Interviewer: A tryptophan sits on a strand amid the helices of this site on a MarR family transcriptional regulator. The binder is a 94-residue minibinder.

The target: MKALIGVMNEELIRKRILAIAKGEYKPQPDEPRVWFTSMIALAQVLSENNIDLLRMMDEQKPETMTELADLSGRKLSNLSATLKTLNRHGFVRLEKNGKNVKPIALFTDFEIKIEQDITERIMKACSKGNKAA

The starting binder: HETIDEAYERVAKQAEDLADRIRSSPEPVSPEQIKELDEIFKEFDEVKAKARKRGKGEGGAEKVKDAIAEIADALDAKIRSGLFNVEELKAAVQ

A model of the two together, with the target as the first chain:
Amino acid sequence: MKALIGVMNEELIRKRILAIAKGEYKPQPDEPRVWFTSMIALAQVLSENNIDLLRMMDEQKPETMTELADLSGRKLSNLSATLKTLNRHGFVRLEKNGKNVKPIALFTDFEIKIEQDITERIMKACSKGNKAA
Amino acid sequence: HETIDEAYERVAKQAEDLADRIRSSPEPVSPEQIKELDEIFKEFDEVKAKARKRGKGEGGAEKVKDAIAEIADALDAKIRSGLFNVEELKAAVQ
Repeated sequence: MKALIGVMNEELIRKRILAIAKGEYKPQPDEPRVWFTSMIALAQVLSENNIDLLRMMDEQKPETMTELADLSGRKLSNLSATLKTLNRHGFVRLEKNGKNVKPIALFTDFEIKIEQDITERIMKACSKGNKAA
Repeated sequence: HETIDEAYERVAKQAEDLADRIRSSPEPVSPEQIKELDEIFKEFDEVKAKARKRGKGEGGAEKVKDAIAEIADALDAKIRSGLFNVEELKAAVQ
């Protein structure tokens, strides 16, 4: 399963959000569904180690956080923090099974798009909305 | 009383909580949530302005920027699920 990821600075993300709410911009079907504010922010979440973790989760399908910790060699506390971050970005789903949590990888492959065309479409929409008399 | 770093952390927390509520709710995005979002943007701008006036860097701002992207992702998911009514929300932005 492949995630389509976009990188766009915070100011453009804010403009996009407001333009959508104002009805001035409609996201296209082929646009990224996960956004990061910078390449640095993206790299902190999708490090090589975290991509390896997602692939391990998909291949090994651990039933518990403890099992994943054993498989990955990570401390449980660090793993829990990492999975919370990955869950917030939509890369991991956390299923409760009684007292245990089953971590599930939603993506194992990633496409990163840094496209001037998307930026220009947002800026054009914002110019129309801010067009004064 | 509140330091710049504490202010960034407070705004980041507000943004993270909003993103979580939007993402976890089965309800459409509400006008109240859009107004919360606008207030978060204003507060972030205010903290950045205070940081510049005091000659501080933007080191604490990254967490807020990340949380704003998480709100965008939550909103995009609502749009794609048909849980985003532009006509109801326009007035909240304007």

Designer: Every structure and binding effect here is predicted, not measured. Each step alters the reference, meaning the best binder so far, and is compared with it.

Interviewer: Does the variant with p.Phe41Asp and p.Ala69Met bind more tightly?

Designer: No; predicted binding is far weaker. The binder's Phe41, on helix 2, rests against target Arg14 and Leu18, while its Ala69, on helix 3, grazes target Ile13, Trp35 and Thr37. The variant cannot be placed reliably, and neither swap can be blamed alone.

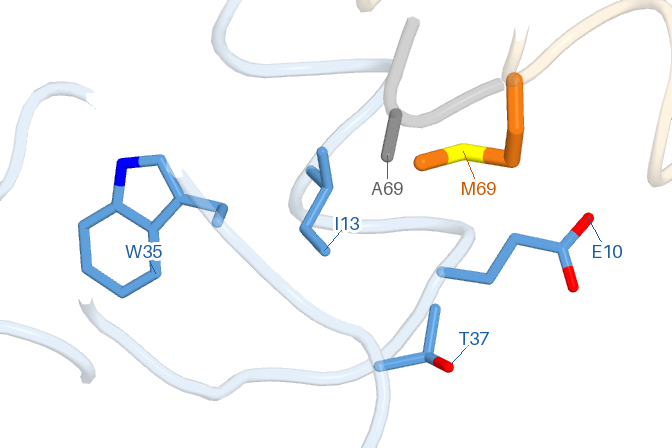
The p.Ala69Met swap, old side chain gray and new orange, with target Ile13, Trp35 and Thr37 in blue. Throughout, dashed lines are the polar contacts of just the one model drawn; a bond that most other predictions lack is treated as absent in the text.

Interviewer: How would binding shift with p.Phe41Tyr?

Designer: It would likely weaken greatly, again with no trustworthy model of the complex. Perhaps the spot beside target Arg14 and Leu18 cannot accommodate an added hydroxyl.

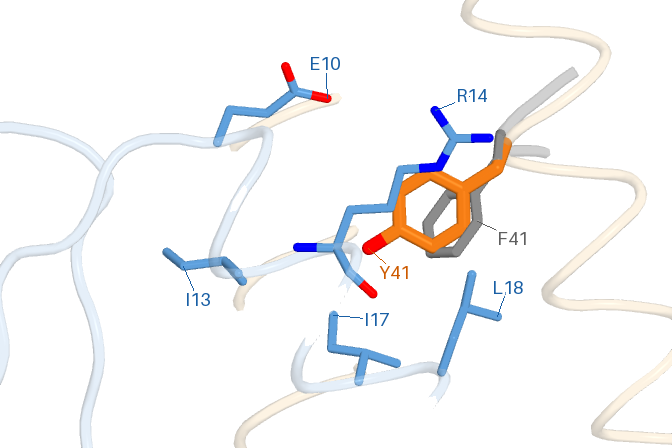
The p.Phe41Tyr swap near target Arg14, Ile17 and Leu18.

Interviewer: Might p.Arg80Tyr make this a weaker binder?

Designer: Not weaker; predicted stronger, in fact, so it becomes the reference. Arg80, on binder helix 3, holds a positive charge near target Arg33. Tyrosine keeps that packing, presumably without the repulsion, and hydrogen-bonds to the target's Gln28 backbone.

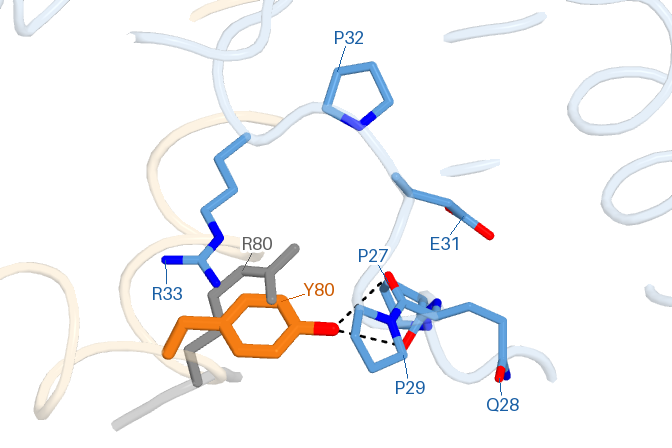
The p.Arg80Tyr swap near target Gln28 and Arg33.

Interviewer: Does p.Asp73Ser reduce binding?

Designer: No, it increases predicted binding and is kept. On helix 3, serine retains the hydrogen bond to the target's Trp35 backbone but leaves its Val34. Binder Asp66 gains a hydrogen bond to target Thr37, and binder Ala69 meets target Phe36. A small, neutral residue may seat the helix better.

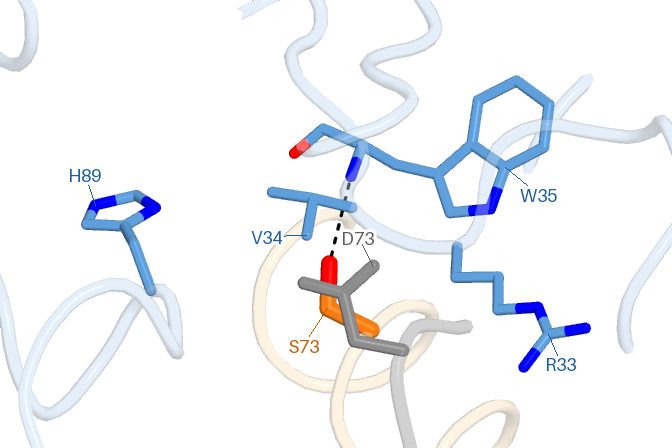
The p.Asp73Ser swap near target Val34 and Trp35.

Interviewer: Does the p.Glu70Leu variant bind more tightly?

Designer: Yes, in the prediction, and it carries forward. This helix 3 position loses a salt bridge to target Arg88 but still lies against Arg88 and His89. Binder Glu16 and Asp20 now engage that arginine, so leucine may supply nonpolar packing while helix 1 pairs the charge.

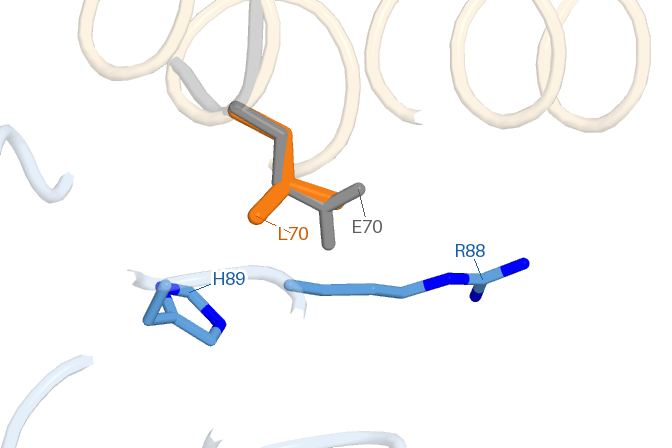
The p.Glu70Leu swap near target Arg88 and His89.

Interviewer: How would binding shift with p.Asp38Leu and p.Tyr80Glu together?

Designer: It would probably strengthen, and both join the reference. On binder helix 2, Leu38 brushes target Leu18, where aspartate has no lasting contact. Binder Glu80 trades tyrosine's hydrogen bond for a salt bridge with target Arg33. Pairing those charges plausibly helps, but neither swap is isolated.

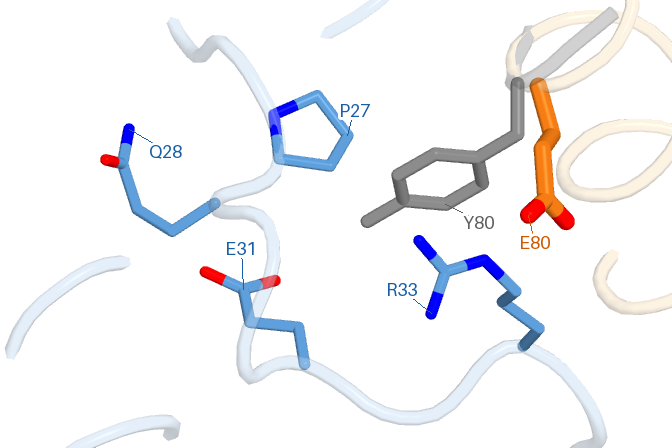
The p.Tyr80Glu swap near target Gln28 and Arg33.

Interviewer: Can you tell me whether p.Glu16Asp makes a weaker binder?

Designer: Not weaker, just about equivalent as modelled, so the reference stands. Either acid on helix 1 forms a salt bridge with target Arg88.

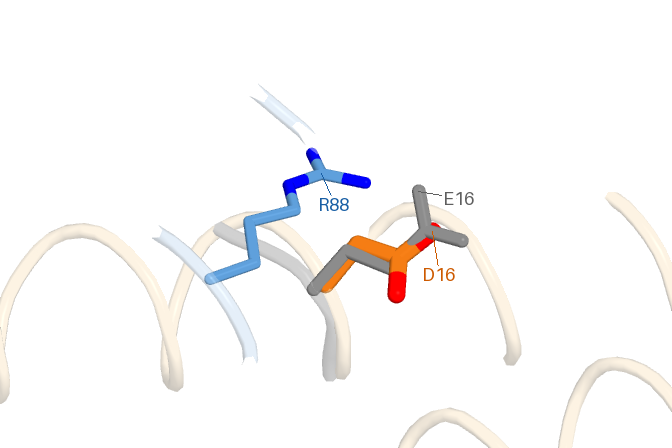
The p.Glu16Asp swap near target Arg88.

Interviewer: Does p.Leu70Tyr reduce binding?

Designer: Yes, it reduces predicted binding, so leucine stays. Tyrosine also lies against target Arg88 and His89, and binder Arg23 gains a hydrogen bond to the target's Asn87 backbone. These contacts don't explain the loss.

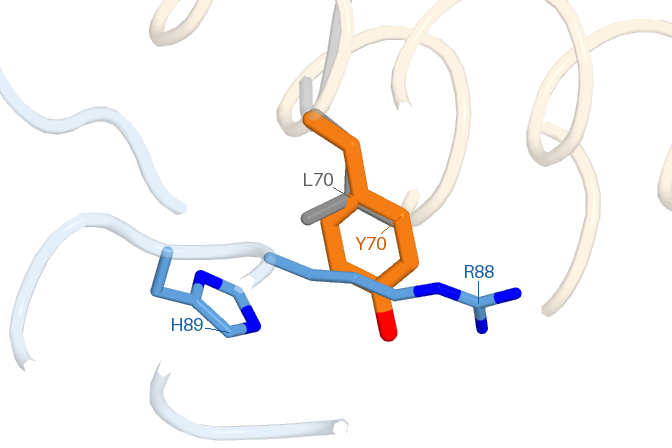
The p.Leu70Tyr swap near target Arg88 and His89.

Interviewer: Does the p.Val93Ala variant bind more tightly?

Designer: No, computed binding is essentially unchanged, and valine remains. Both residues reach target Ala21 and Lys22 from helix 4, so the extra bulk seems dispensable.

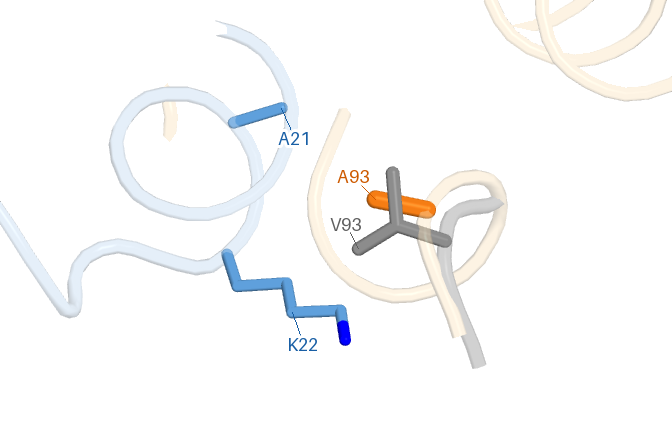
The p.Val93Ala swap near target Ala21 and Lys22.

Interviewer: What would p.Phe84His do to binding?

Designer: It would likely weaken it, so the swap is dropped. Phe84, in a binder loop, covers target Ile20 and Ala21, whereas histidine makes no stable contact. That nonpolar patch probably suits the more hydrophobic ring.

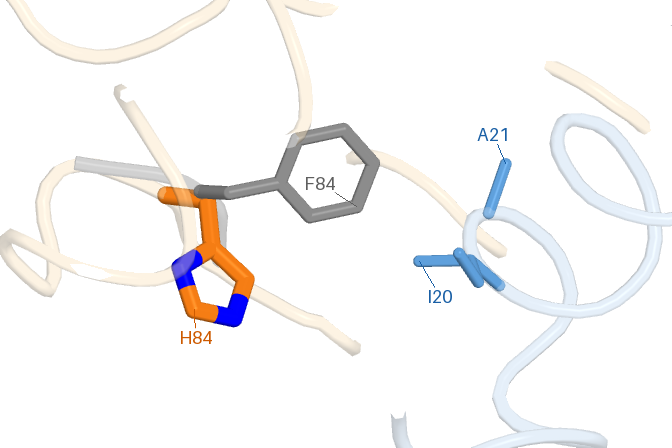
The p.Phe84His swap near target Ile20 and Ala21.

Interviewer: Might p.Leu75Ile weaken the binder?

Designer: It is predicted to be about equivalent, and leucine stays. The contact from helix 3 to target Ile17 becomes marginal with isoleucine, apparently at little cost.

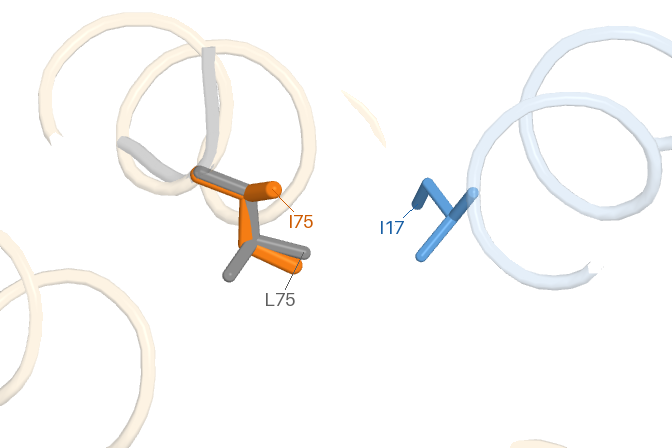
The p.Leu75Ile swap near target Ile17.

Interviewer: Does p.Ile68Phe reduce binding?

Designer: No, modelled binding holds. From helix 3, isoleucine touches target Glu10, and the larger ring reaches target Arg14 too. That brings no evident gain, so the reference is unchanged.

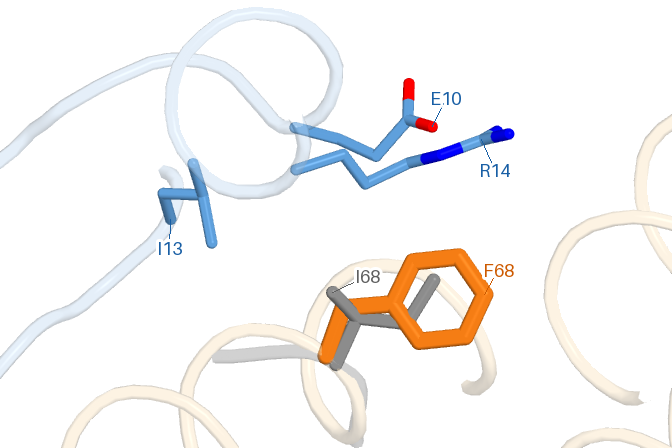
The p.Ile68Phe swap near target Glu10, Ile13 and Arg14.

Interviewer: Is binding tighter with p.Ile22Leu?

Designer: No, it is expected to be essentially the same, and isoleucine remains. Neither residue at this helix 1 position keeps contact with the target.

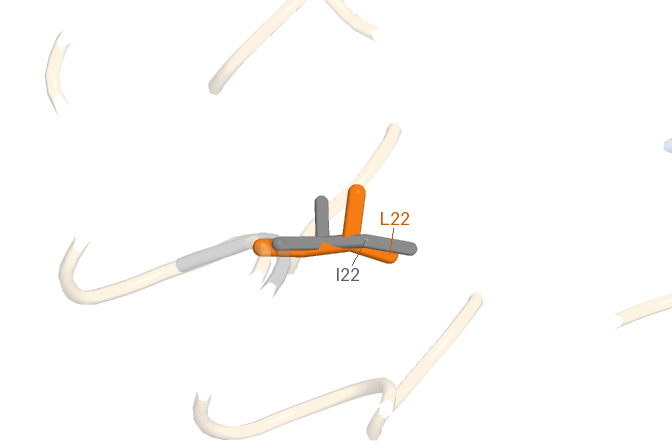
The p.Ile22Leu swap, with no target residue close enough to draw.

Interviewer: How would binding shift if the binder took on p.Leu70Val?

Designer: It would probably not shift, so leucine is retained. Valine still meets target Arg88 and His89, suggesting that a smaller aliphatic side chain suffices.

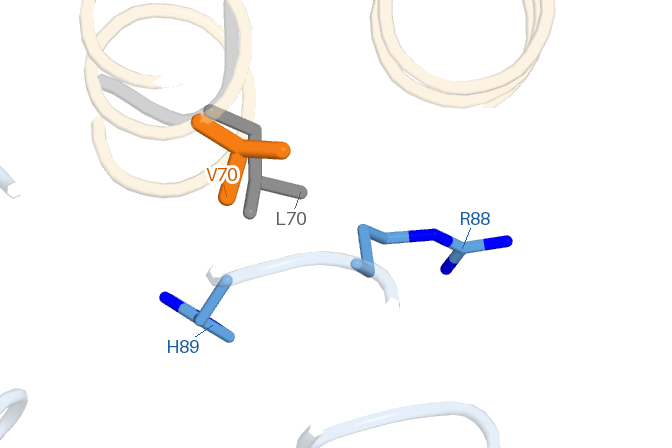
The p.Leu70Val swap near target Arg88 and His89.

Interviewer: I wonder whether p.Leu89Val makes a weaker binder.

Designer: Not weaker, just comparable in the prediction, and it isn't adopted. Both side chains only skim target Ala21 from helix 4, so little seems at stake.

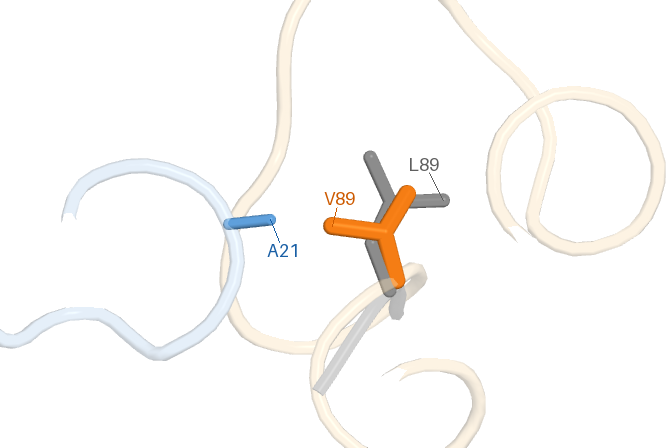
The p.Leu89Val swap near target Ala21.

Interviewer: Does p.Ala69Trp reduce binding?

Designer: Yes, predicted binding falls sharply, so alanine stays. It nestles against target Trp35 and Phe36. Tryptophan also reaches target Met8, Ile13 and Thr37, hydrogen-bonding to the Met8 backbone, but binder Ala72 loses target Trp35. Despite the added contacts, the bulk may push helix 3 off its seat. That would fit the earlier methionine variant, although it also carries p.Phe41Asp.

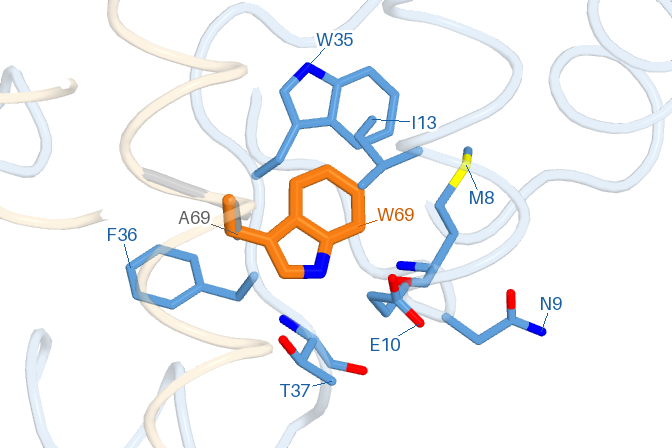
The p.Ala69Trp swap near target Met8, Ile13, Trp35 and Phe36.

Interviewer: Does the p.Asp76Ser variant bind more tightly?

Designer: No, predicted binding is essentially unchanged, and aspartate remains. On helix 3, serine still touches target Arg33 but loses a salt bridge to target Arg16 and a hydrogen bond to target Trp35. The contacts don't explain why that costs so little.

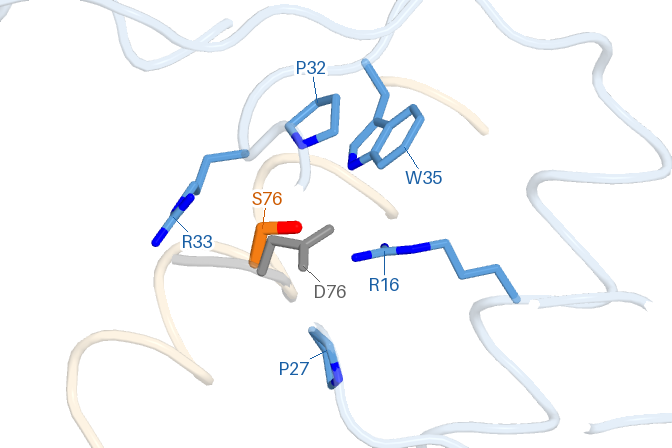
The p.Asp76Ser swap near target Arg16, Arg33 and Trp35.

Interviewer: Which variant ranks best overall?

Designer: The one with p.Asp38Leu, p.Glu70Leu, p.Asp73Ser and p.Arg80Glu relative to the start. Its predicted binding is far better, and its interface is confidently modelled.

Its sequence: HETIDEAYERVAKQAEDLADRIRSSPEPVSPEQIKELLEIFKEFDEVKAKARKRGKGEGGAEKVKDAIALIASALDAKIESGLFNVEELKAAVQ

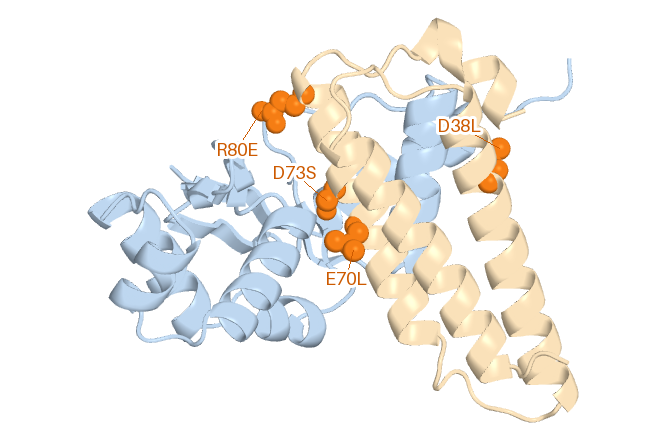
The whole final complex, target pale blue and binder pale orange, with side chains that differ from the start as orange spheres.

Interviewer: What does this target want from a binder?

Designer: The predictions favor helix 3 lying close along the strand around target Trp35, with small residues there: Ala69 for packing and Ser73 for a backbone hydrogen bond. They also favor two binder phenylalanines, Phe41 against target Arg14 and Leu18, and Phe84 over target Ile20 and Ala21.

Near target Arg88, they favor leucine or valine at binder position 70, with acids nearby on helix 1. Opposite target Arg33, tyrosine at 80 ranks above arginine, and glutamate ranks higher still when accompanied by Leu38. Binder positions 16, 22, 68, 75, 76, 89 and 93 tolerate the swaps tried.

The predictions argue against tryptophan at 69, tyrosine at 41 or 70, and histidine at 84. Extra contacts alone are a poor guide to better predicted binding.